The target is a ribbon-helix-helix domain protein from Peptoniphilaceae, the antitoxin component of a toxin-antitoxin system.

Target sequence: MDKEKTIDIIAKDMSISKEDAQRMYENIGSFSDILKKAVVGYFNGERKNYSYKGVSIKDIMEKENASYLNAIFSMDLLMKNPEILQFYDKFTFKKDRVIGKND

Starting minibinder sequence: GPVKLVGGLLTRISQIIQLALFMSPEAAERFMDSVEENLVEALSNLSEEEAREVIELWKRLVRRSDLSPEVKEAVIRGLDKVLREAIRRIRRR

Folding the sequences together gives this model.
Amino acid sequence: MDKEKTIDIIAKDMSISKEDAQRMYENIGSFSDILKKAVVGYFNGERKNYSYKGVSIKDIMEKENASYLNAIFSMDLLMKNPEILQFYDKFTFKKDRVIGKND
Amino acid sequence: GPVKLVGGLLTRISQIIQLALFMSPEAAERFMDSVEENLVEALSNLSEEEAREVIELWKRLVRRSDLSPEVKEAVIRGLDKVLREAIRRIRRR
Repeated sequence: MDKEKTIDIIAKDMSISKEDAQRMYENIGSFSDILKKAVVGYFNGERKNYSYKGVSIKDIMEKENASYLNAIFSMDLLMKNPEILQFYDKFTFKKDRVIGKND
Repeated sequence: GPVKLVGGLLTRISQIIQLALFMSPEAAERFMDSVEENLVEALSNLSEEEAREVIELWKRLVRRSDLSPEVKEAVIRGLDKVLREAIRRIRRR
């Protein structure tokens, strides 16, 4: 992934400073190649359903009521900490209620 | 508007870590205070043992993250407060 081009895409698509886009790029620098592609695709309007060990981005979005981008960051955390898989279905959290907000 | 934490086991802690990357330790402390009720309510349907397991897992993930040591400490203090309050609510049931 081309660093300068990715930062420019982030800054332009999110309408943020290049400094903030640089910080966001630094955060994704440790992502696997698949998740780096997912981030770039997201900023280009793509929503590919990548998977890791039977858990997909869509699974996280649905099960955890998460946005696509949040699910990407969640999958990075899962890939770096695979022991989370043994806990993933163990707990059921009380869902939030947000009047007038549906993500 | 204020940041709204959503999701389950994985996504809530992922949101905390991602947002804390852009914070000073003082801002991280205030952020954890602002989301405390959200996190306590999310844990409120668990047993004491389960709530402890979740918080210990979340603390381990924070320690392994790219956050600065001072920000890690602020987040961990907030998670400890969440656990204490969650246990109080679980015991009331």

Every structure here, and every gain, loss or tie, is estimated by computation rather than measured.

What does L46I/L61E, in a loop and helix 3 of the binder, do to the starting design?

Prediction: The variant ranks far worse, and the starting design remains the parent. L46 lies against target F91, and L61 against target L77, N81 and I84, but the variant cannot be placed reliably on the target. A charge in that largely nonpolar patch is a plausible cause, although L46I may share the blame.

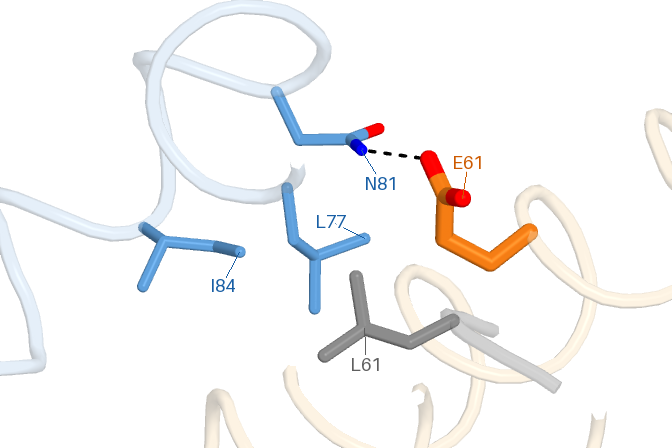
L61E beside target L77, N81 and I84, with the old side chain gray, the new one orange and target residues blue. Here and below, any dashes link polar atoms that lie close in one sampled model; the description keeps to bonds found in a majority of the models.

How does the binder fare with A42G/N45G, in helix 2 and the loop after it?

Prediction: Predicted binding is weaker, so the parent stays. A42 forms a backbone hydrogen bond with target K94, while N45 bonds to the backbone of target T92 and rests on target F93. Neither glycine holds a lasting contact, perhaps because glycine makes this stretch more flexible.

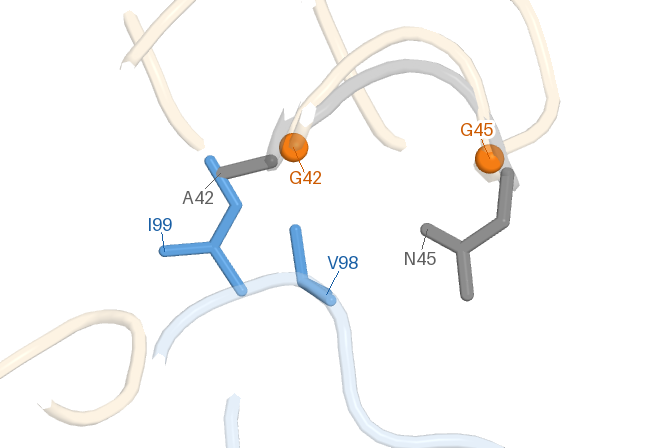
A42G/N45G near target V98 and I99, with the old binder laid onto the new pose.

What follows from N38Y/L61Y, which puts tyrosines in helices 2 and 3?

Prediction: The pair is predicted to impair binding greatly and is dropped. In the parent, N38 only grazes target D96, whereas L61 sits within the interface. Again no dependable binding arrangement emerges. The shared loss of L61 suggests that its site suits a compact nonpolar side chain, though neither variant isolates it.

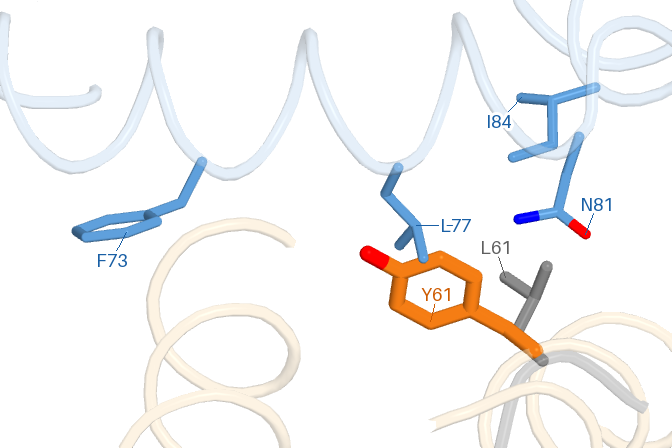
L61Y among target F73, L77, N81 and I84, with the variant laid onto the parent's pose.

Where does L9F/Q18N, with both replacements in helix 1, rank?

Prediction: It ranks higher and becomes the parent. The binder shifts, and F9 meets target Y88, F91 and I99, where leucine met target F87, F91 and F93. N18 keeps glutamine's contact with target F73, adds target M24 and hydrogen-bonds to target N27. Binder S14, L19 and F22 gain contacts, while G7, R12 and A42 lose polar ones. Both the larger ring and the shorter amide may fit better, but their contributions cannot be separated.

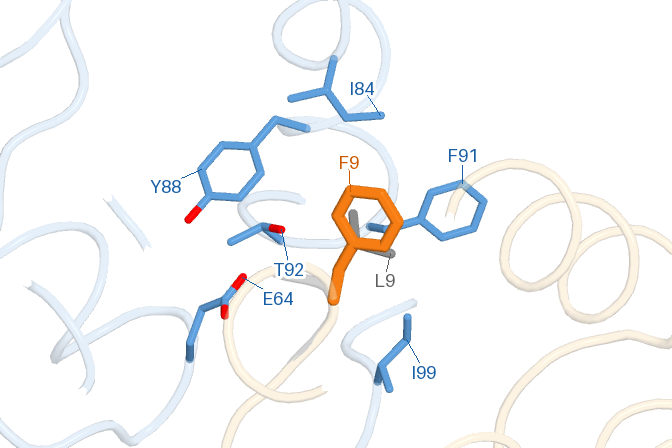
L9F with target Y88, F91 and I99, the old binder laid onto the new pose.

What happens when helix 1 takes T11F/N18M?

Prediction: Predicted binding is much weaker, and the parent is kept. T11 hydrogen-bonds to target E64 and S74, whereas F11 merely leans on that glutamate. M18 retains target F73 but loses target M24 and the bonds to target N27, and the binder shifts. Both replacements remove polar groups that probably help position the helix.

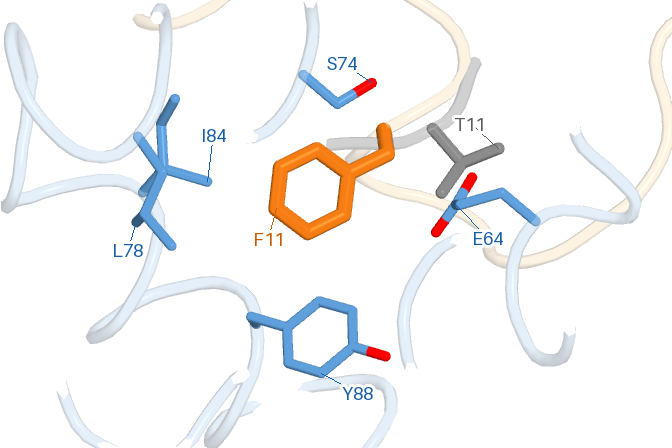
T11F near target E64, S74 and L78, with the old binder laid onto the new pose.

How does F9L/L57Y, restoring leucine in helix 1 and adding tyrosine to helix 3, compare with the parent?

Prediction: It ranks far lower and is set aside. L9 keeps target F91 and I99 and gains a backbone hydrogen bond to target E64, but loses target Y88. Y57 touches target F87, as leucine does. Reduced aromatic packing or an awkward tyrosine could matter, but these modest changes do not explain so large a drop.

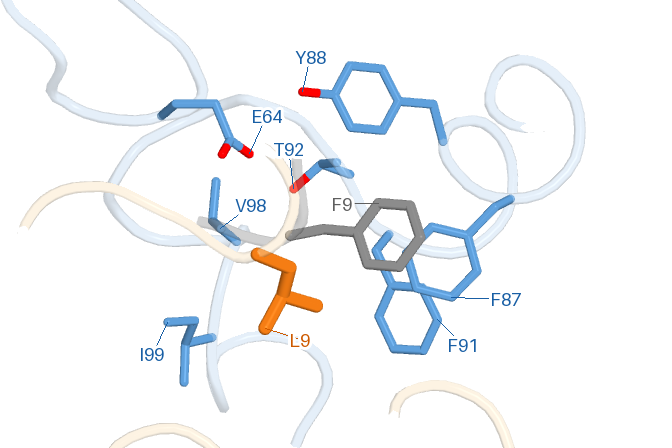
F9L among target E64, Y88, F91 and I99.

What is the effect of L10H/R64I, in helices 1 and 3?

Prediction: These replacements are predicted to impair binding severely, so neither is kept. H10 keeps leucine's neighbors, target S74, L77, L78 and Y88, and even adds a hydrogen bond. I64 still touches target N81 but loses arginine's hydrogen bond to it and the salt bridge to target E83. Burying a polar ring, losing the charge pair, or both could be responsible.

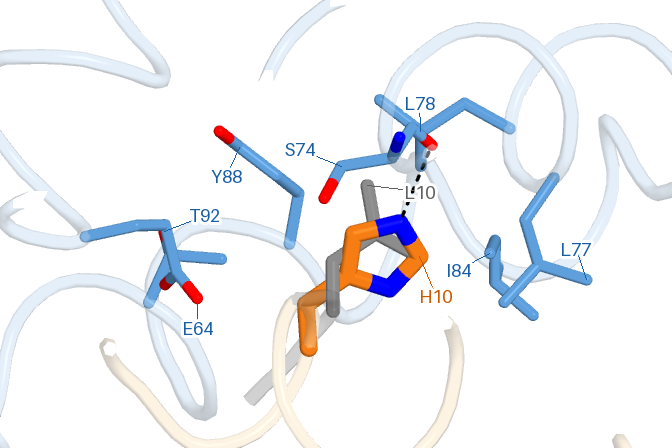
L10H surrounded by target S74, L77, L78 and Y88.

What comes of G8W/L61Q, in the loop before helix 1 and in helix 3?

Prediction: The variant ranks far worse, leaving the parent in place. There, G8 bonds backbone to backbone with target E64, and L61 touches target N81. The variant's position is too uncertain to assign contacts. Tryptophan may crowd the loop, but the same uncertainty accompanies glutamate and tyrosine at binder position 61, pointing toward the missing leucine.

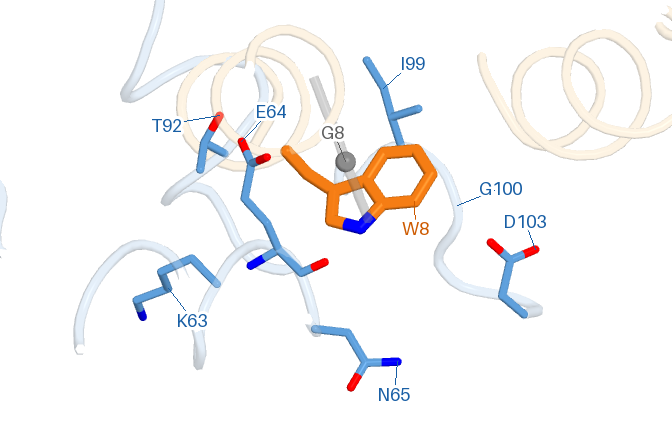
G8W near target K63, E64, N65 and I99, with the variant laid onto the parent's pose.

How does the parent respond to N18Q/S44A, in helices 1 and 2?

Prediction: Predicted binding is far weaker, and the variant is discarded. Neither serine nor alanine at position 44 engages the target consistently. Q18 still reaches target M24, N27 and F73, but asparagine's backbone hydrogen bond with target N27 disappears. The binder shifts, separating F9 from target I99 and E50 from target R97. The longer amide may displace helix 1, though an indirect effect of S44A remains possible.

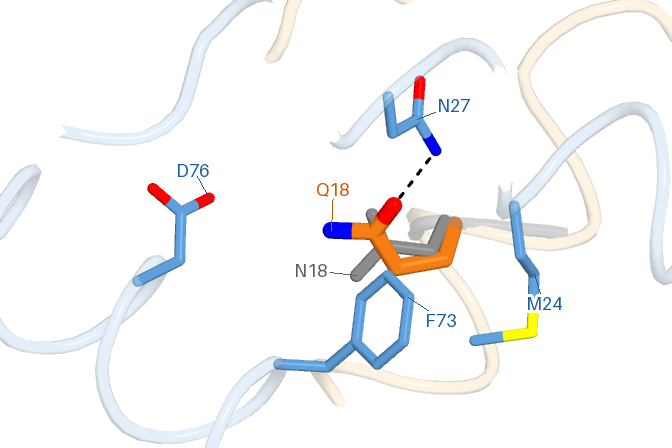
N18Q with target M24, N27, F73 and D76.

What does G8K/F22Y, in the opening loop and helix 1, change?

Prediction: It ranks lower, so the parent stands. K8 keeps a backbone hydrogen bond to target E64 and also lies against it. F22 rests on target R23 and E26, whereas Y22 only brushes target E26 and N27. Binder F9, N18 and E50 also lose contacts, suggesting a general loosening that either replacement could cause.

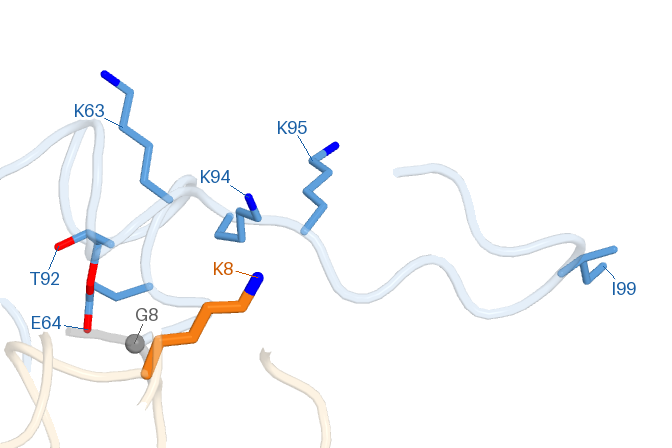
G8K near target K63, E64 and I99.

How does G7E/L10Q, in the same loop and helix, turn out?

Prediction: The pair is predicted to impair binding and is not carried forward. Position 7 skims the target as either residue. Q10 keeps its backbone bond to target E64 and its contact with target Y88, but trades target S74, L77 and L78 for target I84. Binder F9 loses packing, while R60 gains a salt bridge to target E83. Like histidine, glutamine may be too polar for position 10.

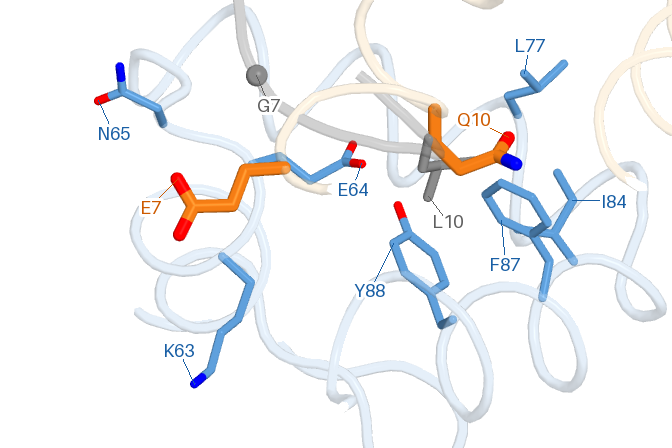
G7E/L10Q with target E64, N65, L77, I84 and Y88.

What results from L43M/R60F, in helices 2 and 3?

Prediction: Predicted binding is stronger, and this variant becomes the parent. Position 43 moves from target I99 to target F93. R60 scarcely reaches target F87, whereas F60 settles against target E83 and I84. Binder F9 also exchanges target I99 for F93, R12 regains its salt bridge to target D96, and E41 meets target K94, though E50 loses target R97. Better coverage of nonpolar surface is a reasonable explanation, with neither replacement tested alone.

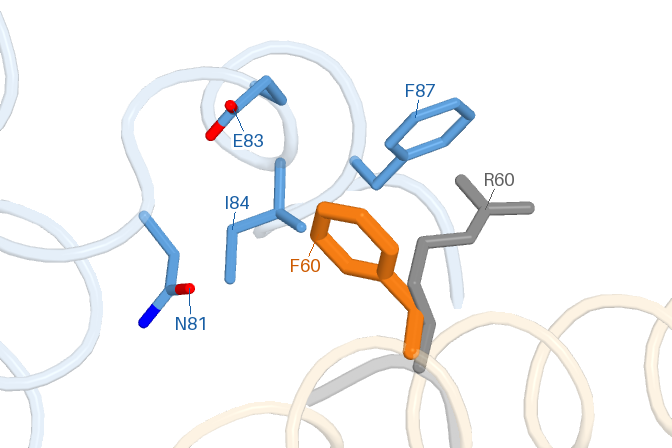
R60F beside target N81, E83, I84 and F87.

Where does L21T/A42K, in helices 1 and 2, stand against this parent?

Prediction: It ranks about the same, and the parent is retained. Position 21 remains at the fringe of target N27. K42 loses alanine's backbone bond to target K94, and binder F9 loses target F87, F91 and F93. Gains between G8 and target E64, and between L57 and target I84, may compensate, but the contacts do not clearly account for the tie.

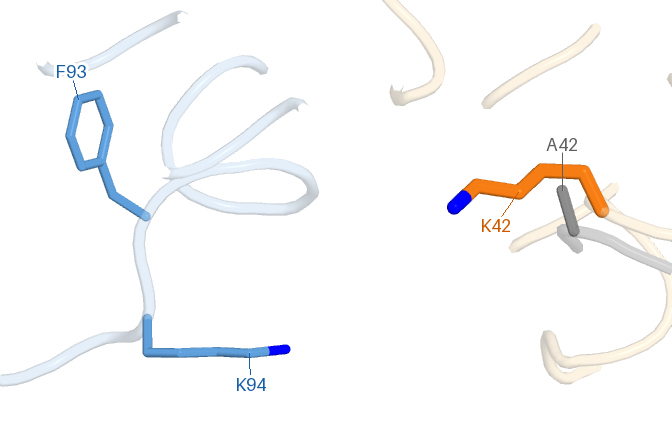
A42K near target F93 and K94.

What do the replacements L19A/E53M, in helices 1 and 3, do?

Prediction: They are predicted to impair binding, so the parent stays. Alanine gives up leucine's contacts with target D20 and M24. M53 lies against target F87, K90 and F91 but cannot form glutamate's salt bridge with that lysine. The extra nonpolar contact apparently fails to offset these losses.

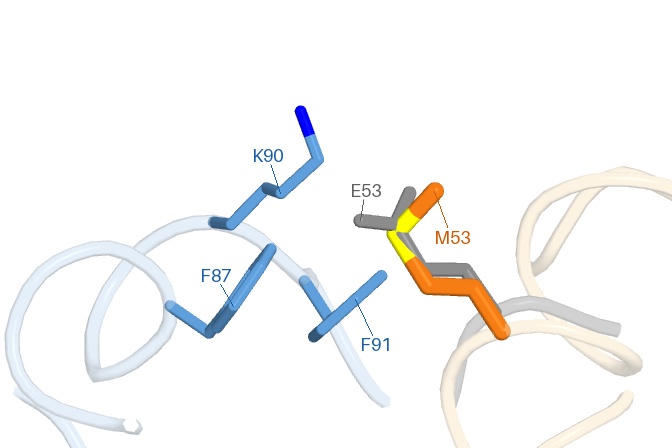
E53M with target F87, K90 and F91.

How does G7S/A42E, in the opening loop and helix 2, rank?

Prediction: It ranks far lower and is rejected. G7 makes a backbone hydrogen bond to target D96, whereas S7 only grazes target E64 and N65. E42 loses the bond to target K94, R12 its salt bridge to target D96, and F9 some aromatic packing. Since L21T/A42K tolerates similar losses at positions 42 and 9, the likelier causes are disruption around target D96 or the added negative charge.

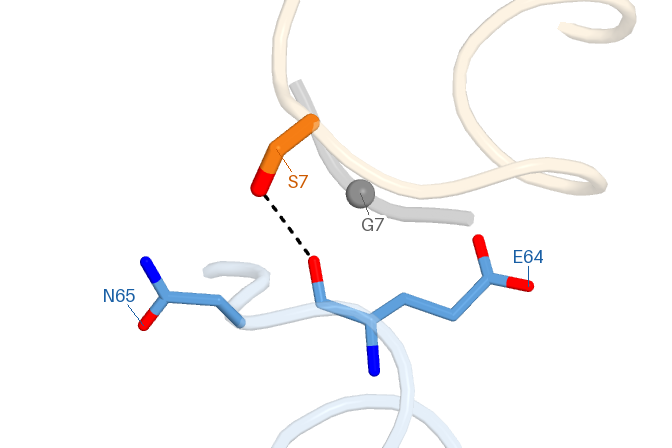
G7S beside target E64 and N65.

What happens with V3W/I17G, in the opening loop and helix 1?

Prediction: Predicted binding is much weaker, and the parent is kept. W3 turns valine's glancing contact with target I16 into a fuller one, while G17 loses only a marginal contact with target L77. The contacts do not explain the drop. Glycine may destabilize helix 1 or leave a cavity within the binder.

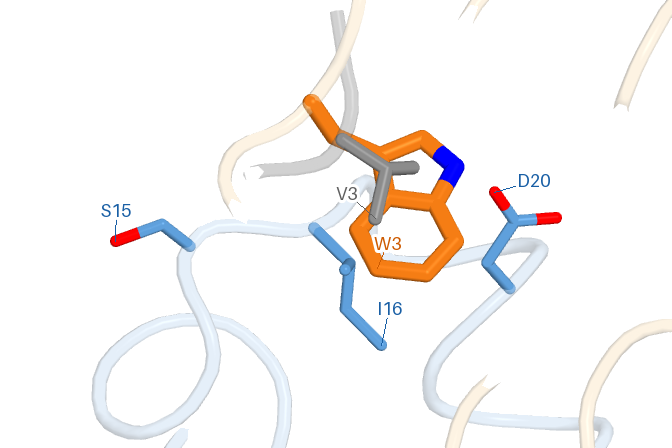
V3W near target S15, I16 and D20.

The best design overall carries L9F/Q18N/L43M/R60F and ranks far better than the start.

Final sequence: GPVKLVGGFLTRISQIINLALFMSPEAAERFMDSVEENLVEAMSNLSEEEAREVIELWKFLVRRSDLSPEVKEAVIRGLDKVLREAIRRIRRR

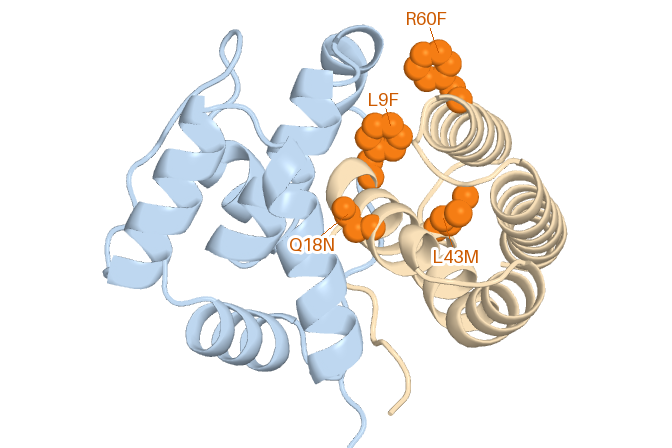
The whole final complex, with the target pale blue, the binder pale orange and side chains that differ from the start as orange spheres.

The predictions favor a binder that covers the target's aromatic patch of F87, Y88, F91 and F93 with nonpolar side chains: F9, L10, M43, L46, V54, L57 and W58. Next to these, they favor phenylalanine at binder position 60 and leucine at 61, both against target I84. Because replacements come in pairs, each single-position preference is an inference.

Around this patch, the favored contacts are largely polar. The binder backbone from G8 to T11 bonds to target E64, the small hydroxyl side chain of T11 reaches target E64 and S74, and the short amide of N18 meets target N27. Binder R12, E41, E53 and R64 supply opposite charges for target D96, K94, K90 and E83, respectively, while L19 and F22 extend the packing along helix 1.

The predictions argue against polar side chains at binder position 10, polar or larger ones at 61, longer ones at 18, and glycine within helix 1. They also favor keeping G7 and G8, and preserving the hydrogen bonds and salt bridges of T11, E53 and R64 over exchanging them for nonpolar contact.